The target is a bacterial ACT domain-containing protein, and its sequence here may be just one domain of it. The binding site spans a β-sheet surface that includes F9, F42, V44 and R46, the strand from S65 to V69, a nearby helix and loop, and the strand residues Y99 and R116.

Target sequence: MKLKQISVFLENRPGVLAELTTLLGEGGVNIRALSIAESRDFGVVRMIVPDPASAAALLGEKGYSIQVVEVLAVEVADEPGGLAKALRALAEERLNVDYLYTFMNKLSENAVIVLRIDNLDFARSVLSKRGFRLLSQEDFSRL

The starting design is a 66-residue minibinder: MRYIDIYVEIGGEKYRARVLNAEGHPDPDNFEVIDVKEYKNYIEVTVRFGDDEAIFVIPKKKLRRQ

Co-folded model of the target and the binder:
């Protein structure tokens, strides 16, 4: 199953992130990975959760505006140069990474990075053929 | 971060939603609405652009009848 990211649009005011995470916690939603991008007026919270459909329904019922997109999760060696190997493999194929962030919980002894990239199917093929392990939505459903 | 206008038809009525496109995709001028699911207080709009898809969850209060 393709890995989904939830992006939540928030007004930039005190306590909005605490409100969001409290709501998710009360709804039984664990956050596996999180990234925040902020501008002067608005913030975007990007997250990986075990059940994106349920989280989207919860947030939609509470009036949040959200976007769900596909992302890649790739296992990289947790050592100097580990991330660089994956990024270089993509760059050699002219693939541009829009952004990346790391996993909050450790699934393995390696690090896991989440990538948003324009040509996802090709990027998946490139990384897989170069021996990188890609994680699925099902991998994030387990504790 | 850019606004995108999404046009949908629900129950024979046409609506516009102006939403923030948090991911910078799709291009505001180059996407196709391929599915709309209606819920009590919100809708889910699936859009296709190239080989990619996005789902927008839009509160009904943001819909404007055309």
């Amino acid at each position: 199953m393709k890995l989904k990211q939830i992006s939540v649009f928030l007004e930039n005011r005190p306590g909005v992130l605490a409100e969001l995470t409290t709501l998710l916690g009360e709804g039984g939603v664990n956050i596996r990975a999180l990234s925040i991008a902020e501008s002067r007026d608005f913030g975007v919270v990007r997250m990986i959760v075990p059940d994106p459909a349920s989280a989207a329904a919860l947030l939609g019922e509470k009036g949040y505006s959200i976007q769900v997109v596909e992302v890649l999760a790739v296992e990289v060696a947790d050592e100097p140069g580990g991330l660089a190997k994956a990024l270089r493999a993509l760059a050699e194929e002219r693939l541009n990474v829009d952004y990346l962030y790391t996993f909050m919980n450790k699934l393995s002894e390696n690090a896991v990075i989440v990538l948003r990239i324009d040509n996802l199917d090709f990027a998946r093929s490139v990384l897989s053929k170069r021996g990188f392990r890609l994680l699925s939505q099902e991998d994030f459903s387990r504790l | 971060m850019r606004y995108i206008d999404i046009y949908v038809e629900i129950g024979g009525e046409k609506y516009r939603a102006r939403v923030l496109n948090a991911e910078g995709h799709p291009d505001p001028d180059n996407f196709e609405v391929i599915d709309v699911k209606e819920y009590k207080n919100y809708i889910e709009v699936t859009v296709r652009f190239g080989d990619d898809e996005a789902i927008f969850v839009i509160p009904k209060k943001k819909l404007r009848r055309q």

All structures and effects on binding are computed rather than measured, so they may be mistaken. Each mutant makes one change to the parent sequence, meaning the best design so far.

What does F31->N do in a binder loop where F31 has no steady contact with the target? The mutant scores level with the parent sequence, which is kept. N31 makes no steady contact either. Elsewhere, binder M1 gains packing on target F42 and binder H25 loses a backbone hydrogen bond to target Q67, with no apparent net effect.

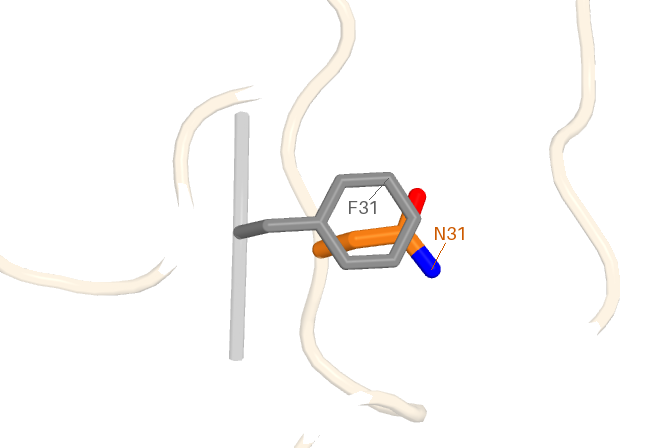
F31->N, with the old side chain gray and the new one orange; target residues, blue in these close-ups, are too distant to be drawn here. These views use one predicted model apiece and draw its polar contacts as dashes; the text goes by what most predictions agree on, which may be fewer bonds.

Binder F49, on strand 4, only grazes target R116. How does F49->L fare? Predicted affinity holds steady, and the change is dropped. L49 brushes target Q67 instead, so neither side chain seems to contribute much. Binder H25 again loses its backbone bond, while binder E23 gains one to target R116.

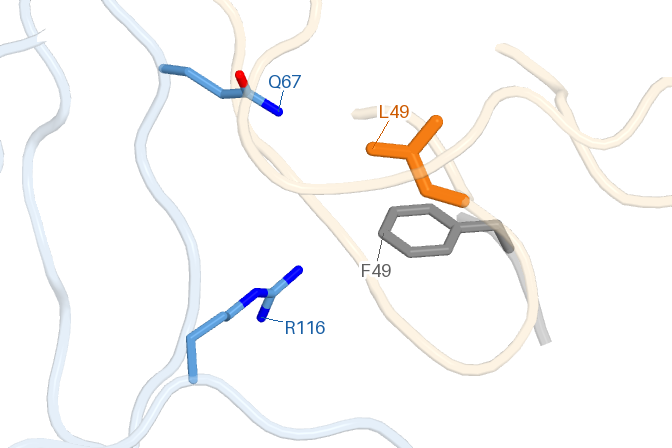
F49->L with target Q67 and R116.

On binder strand 5, I55 lies against target V68 and shares a backbone hydrogen bond with it. What follows from I55->K? The mutant scores about the same, so I55 stays. Lysine keeps both contacts, and the same shifts appear at binder H25 and E23. Strand pairing uses main-chain atoms, and lysine's long carbon stem can probably stand in for isoleucine against the valine.

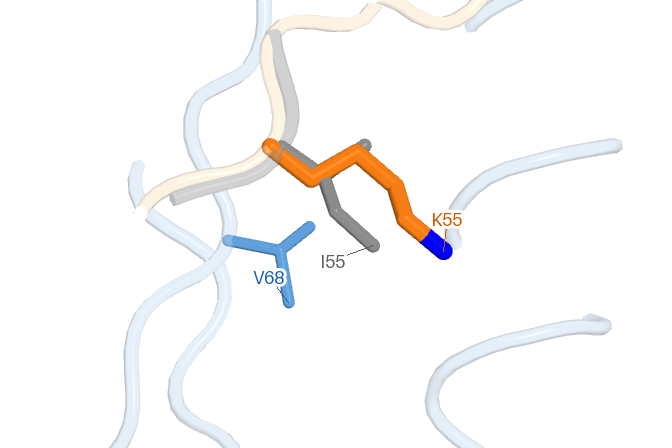
I55->K with target V68.

Y3, on the binder's first strand, lightly touches target F42. What is the effect of Y3->F? Predicted affinity rises, and this mutant becomes the parent sequence. F3 packs against both target F9 and F42. Removing the hydroxyl likely lets the ring settle into this aromatic patch without burying a polar group. The shifts at binder H25 and E23 recur, but they also accompanied neutral changes and are unlikely to explain the gain.

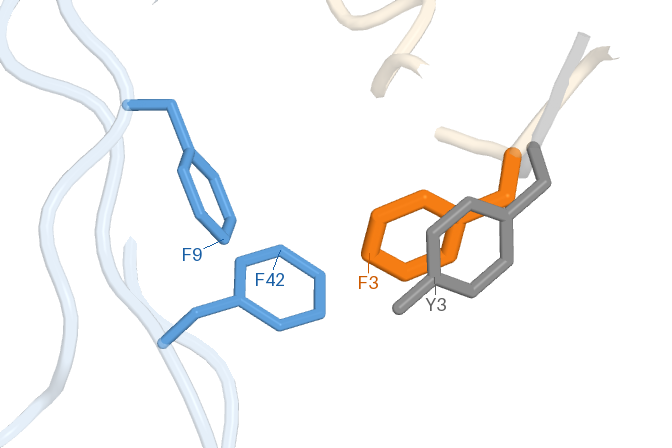
Y3->F with target F9 and F42.

What about A54->S, where the alanine on binder strand 5 makes glancing contact with target Q67, V68 and V69? The change is predicted to stabilize the complex and is carried forward. S54 rests against target Q67 and hydrogen bonds to it. Serine probably suits this spot because it gives the glutamine a polar partner while adding very little bulk.

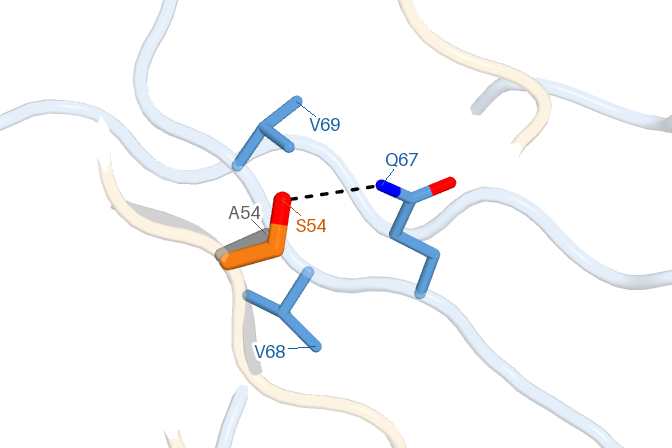
A54->S with target Q67, V68 and V69.

Further along that strand, binder F56 packs against target Q67. How does F56->K compare? It scores far below the parent sequence and is discarded. K56 still packs on Q67 and even hydrogen bonds to it, and binder S54 gains contact with target V69. However, binder N21 and A22 lose their hydrogen bonds to Q67, and binder F3 leaves target F9. The nonpolar ring may support the surrounding contacts in a way a flexible, charged chain cannot.

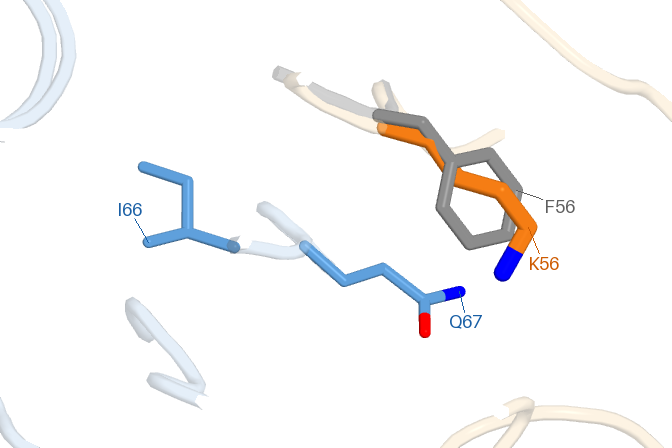
F56->K with target I66 and Q67.

Binder K61 sits in a loop, just within reach of target G63. Does K61->R alter anything? Predicted affinity is essentially unchanged, and the parent sequence stands. R61 forms a hydrogen bond to the backbone of G63, but such a bond at the rim of an interface may be worth little more than the bonds to water it replaces.

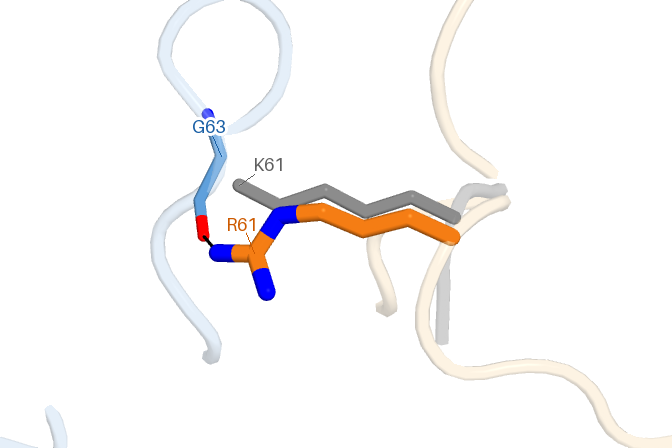
K61->R with target G63.

P59, on binder strand 5, nestles against target G63, Y64 and S65. What happens with P59->L? Predicted affinity falls steeply, so proline is retained. L59 packs only on G63, and binder K62 loses its hydrogen bond to target S65. Proline's compact ring and restricted backbone probably fit this bend in the target and help position the binder loop that follows.

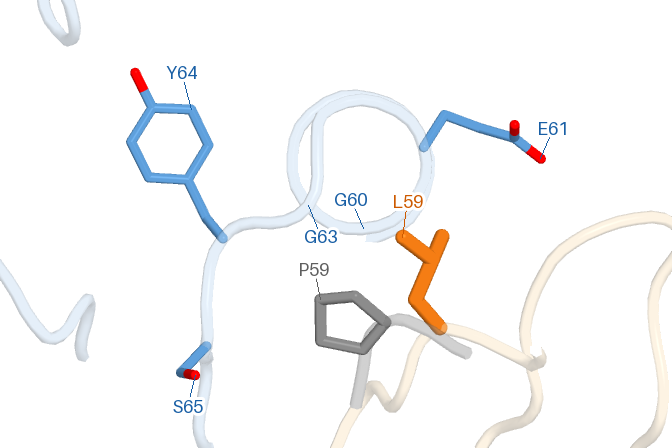
P59->L with target G60, E61, G63, Y64 and S65.

Binder loop residue A22 packs on target V44 while its backbone hydrogen bonds to target R46 and Q67. Where does A22->V leave the design? The change is predicted to destabilize the complex severely and is not kept. V22 retains the V44 contact and the Q67 bond and adds packing on Q67, but the R46 bond disappears and binder F3 comes away from target F9 and F42. The branched side chain seems too large for the space, wedging the surfaces apart.

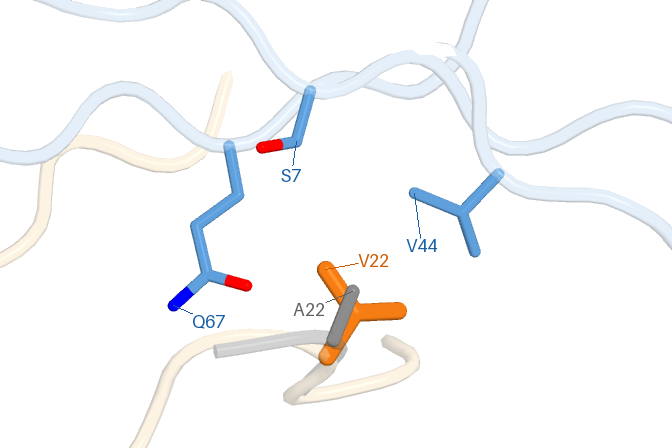
A22->V with target S7, V44 and Q67.

How does F56->H turn out, given that the binder's phenyl ring lies against target Q67? The mutant scores below the parent sequence, though by less than the lysine mutant did, and F56 remains. H56 packs on Q67 too, so the contacts do not explain the loss. Together the two substitutions suggest a preference for a large nonpolar ring, which the smaller, more polar histidine only partly supplies.

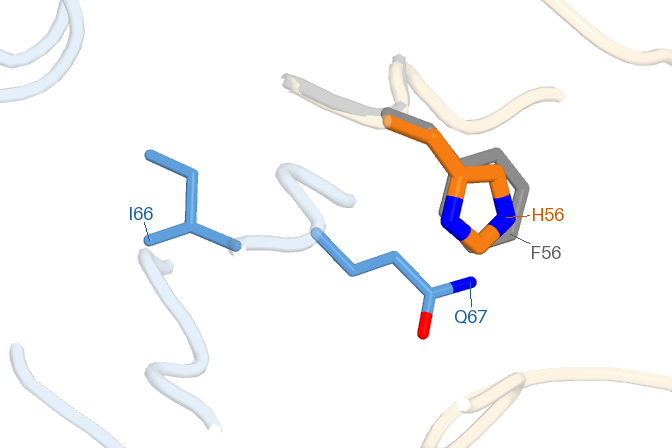
F56->H with target I66 and Q67.

In the binder loop, G24 skims target D98 and R116. What comes of G24->S? This mutant scores above the parent sequence and replaces it. S24 itself only brushes D98, but its neighbor, binder E23, gains a salt bridge to target R116 while giving up a hydrogen bond to target S7 and its backbone bond and packing with target Q67. Serine is less flexible than glycine and may favor a loop shape that points the glutamate toward the arginine.

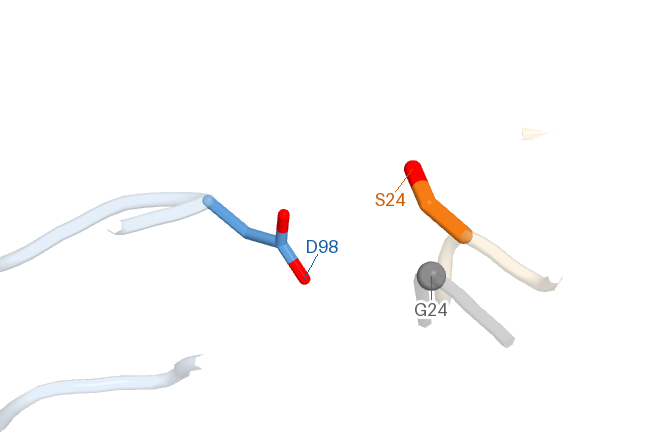
G24->S with target D98.

N21, on binder strand 2, hydrogen bonds to target Q67. What is the result of N21->A? Predicted affinity falls sharply, and the asparagine is kept. A21 hardly reaches Q67. Binder A22 loses its backbone bond to target R46, and binder E23 trades its salt bridge with target R116 for contacts with target S7 and Q67. The asparagine's amide probably both engages Q67 and holds the adjoining loop in place.

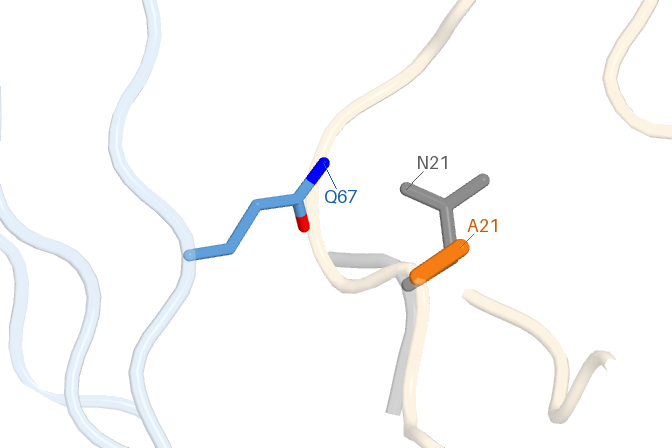
N21->A with target Q67.

Binder E23 forms salt bridges with target R46 and R116, packs on target V69, Y99 and R116, and hydrogen bonds to Y99. How does E23->R score? It lands far below the parent sequence and is rejected. R23 finds a salt bridge with target D118, and binder S54 gains packing on target V69, but the glutamate's interactions are gone, as is the backbone bond from binder A22 to target R46. The new positive charge also lies close to R116, so repulsion likely adds to the loss.

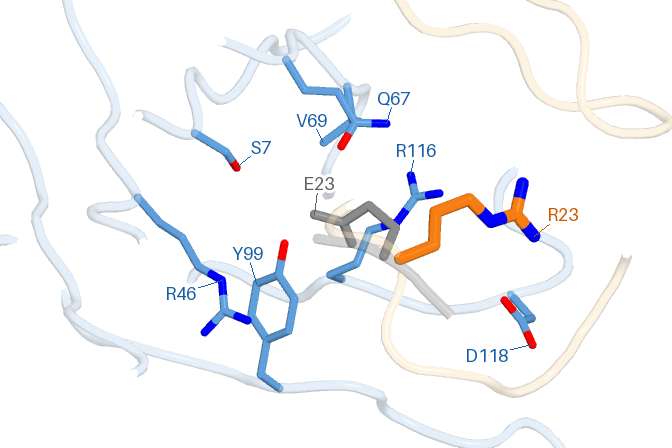
E23->R with target S7, R46, Q67, V69, Y99, R116 and D118.

What does S54->F bring to the binder position where serine touches and hydrogen bonds to target Q67? The change is predicted to destabilize the complex, so serine stays. F54 packs against target Q67 and V69 but cannot make the hydrogen bond. Since serine also scores above alanine here, a small polar partner for Q67 seems more valuable than extra nonpolar surface.

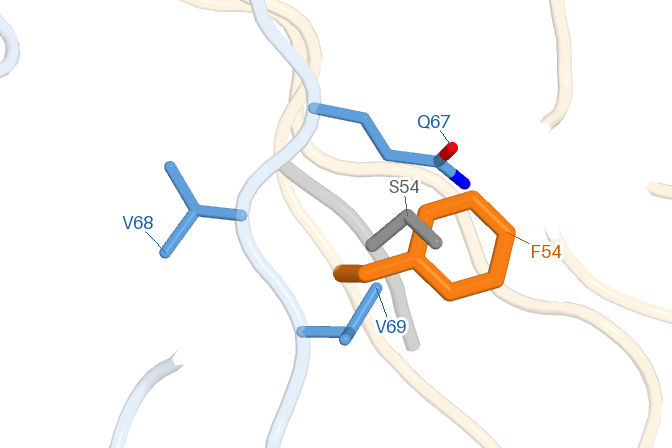
S54->F with target Q67, V68 and V69.

In the current parent sequence, binder I55 meets target V68 through a backbone hydrogen bond. What does I55->E do? Predicted affinity stays about where it was, and the change is not adopted. E55 preserves the bond. With lysine tolerated earlier, the position appears indifferent to charge of either sign.

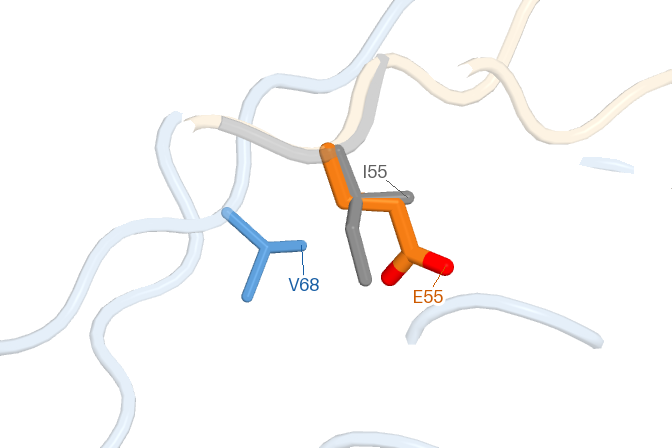
I55->E with target V68.

How does I55->V affect the design, at the same binder residue paired with target V68? The two sequences score alike, and isoleucine remains. V55 keeps the backbone bond, as every variant here does, which suggests that the main chain does the work at this position.

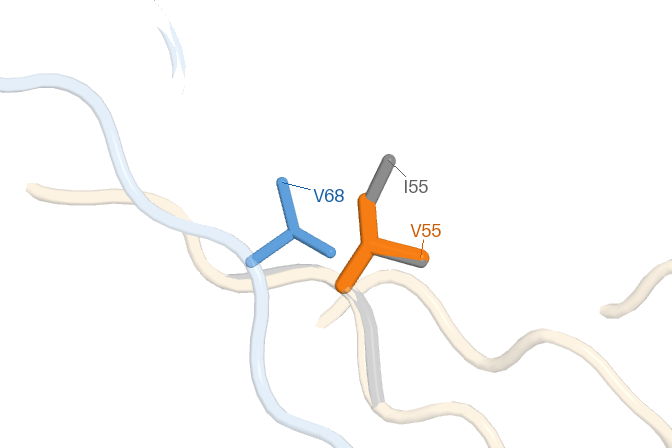
I55->V with target V68.

Binder E53, on strand 5, has only faint contact with target V68 and V69. What is the outcome of E53->R? The change is predicted neither to stabilize nor to destabilize the complex appreciably, and it is left out. R53 touches the same valines just as lightly. The reversed charge probably matters little because it has no close charged partner on the target.

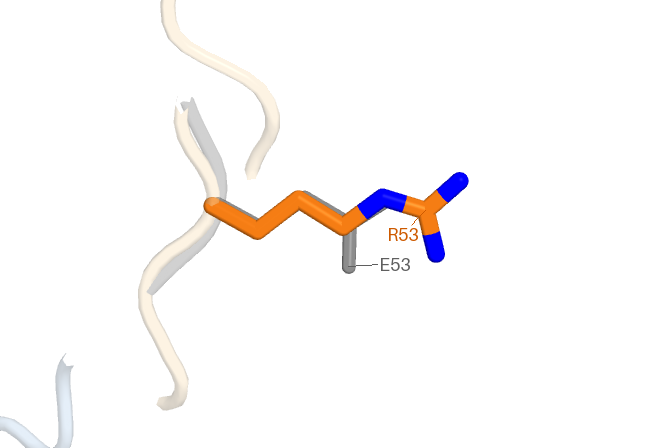
E53->R, with no target residue near enough to be drawn.

The best design carries Y3->F, G24->S and A54->S. It scores far above the starting design, and its interface is predicted with confidence.

Final sequence: MRFIDIYVEIGGEKYRARVLNAESHPDPDNFEVIDVKEYKNYIEVTVRFGDDESIFVIPKKKLRRQ

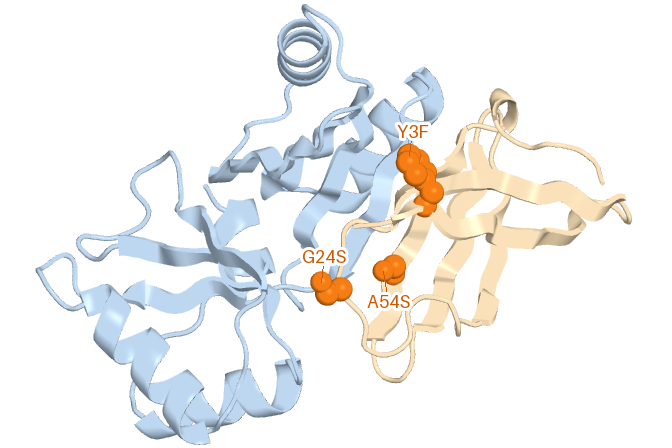
The whole final complex, with the target pale blue, the binder pale orange and the side chains that differ from the start as orange spheres.

The predictions favor a binder that pairs with the target's strand, through the backbone of binder positions 55 and 57 to target V68 and I66, and that fits a proline at 59 against target G63 to S65. Target F9 and F42 are best met by phenylalanine at binder position 3, alongside M1 and L20. Around target Q67, the preferred binder residues are asparagine at 21 and serine at 54 for hydrogen bonding, with phenylalanine at 56 for packing. Binder position 22 favors a small alanine against target V44, and 23 a glutamate that reaches target R46, R116 and Y99, apparently helped by serine at 24.

The changes predicted to weaken binding are added bulk at binder positions 22 and 54, a polar or charged residue at 56, positive charge at 23, and loss of the amide at 21 or the proline at 59. Binder positions 31, 49, 53, 55 and 61 tolerate the substitutions tried, with no predicted benefit from any of them.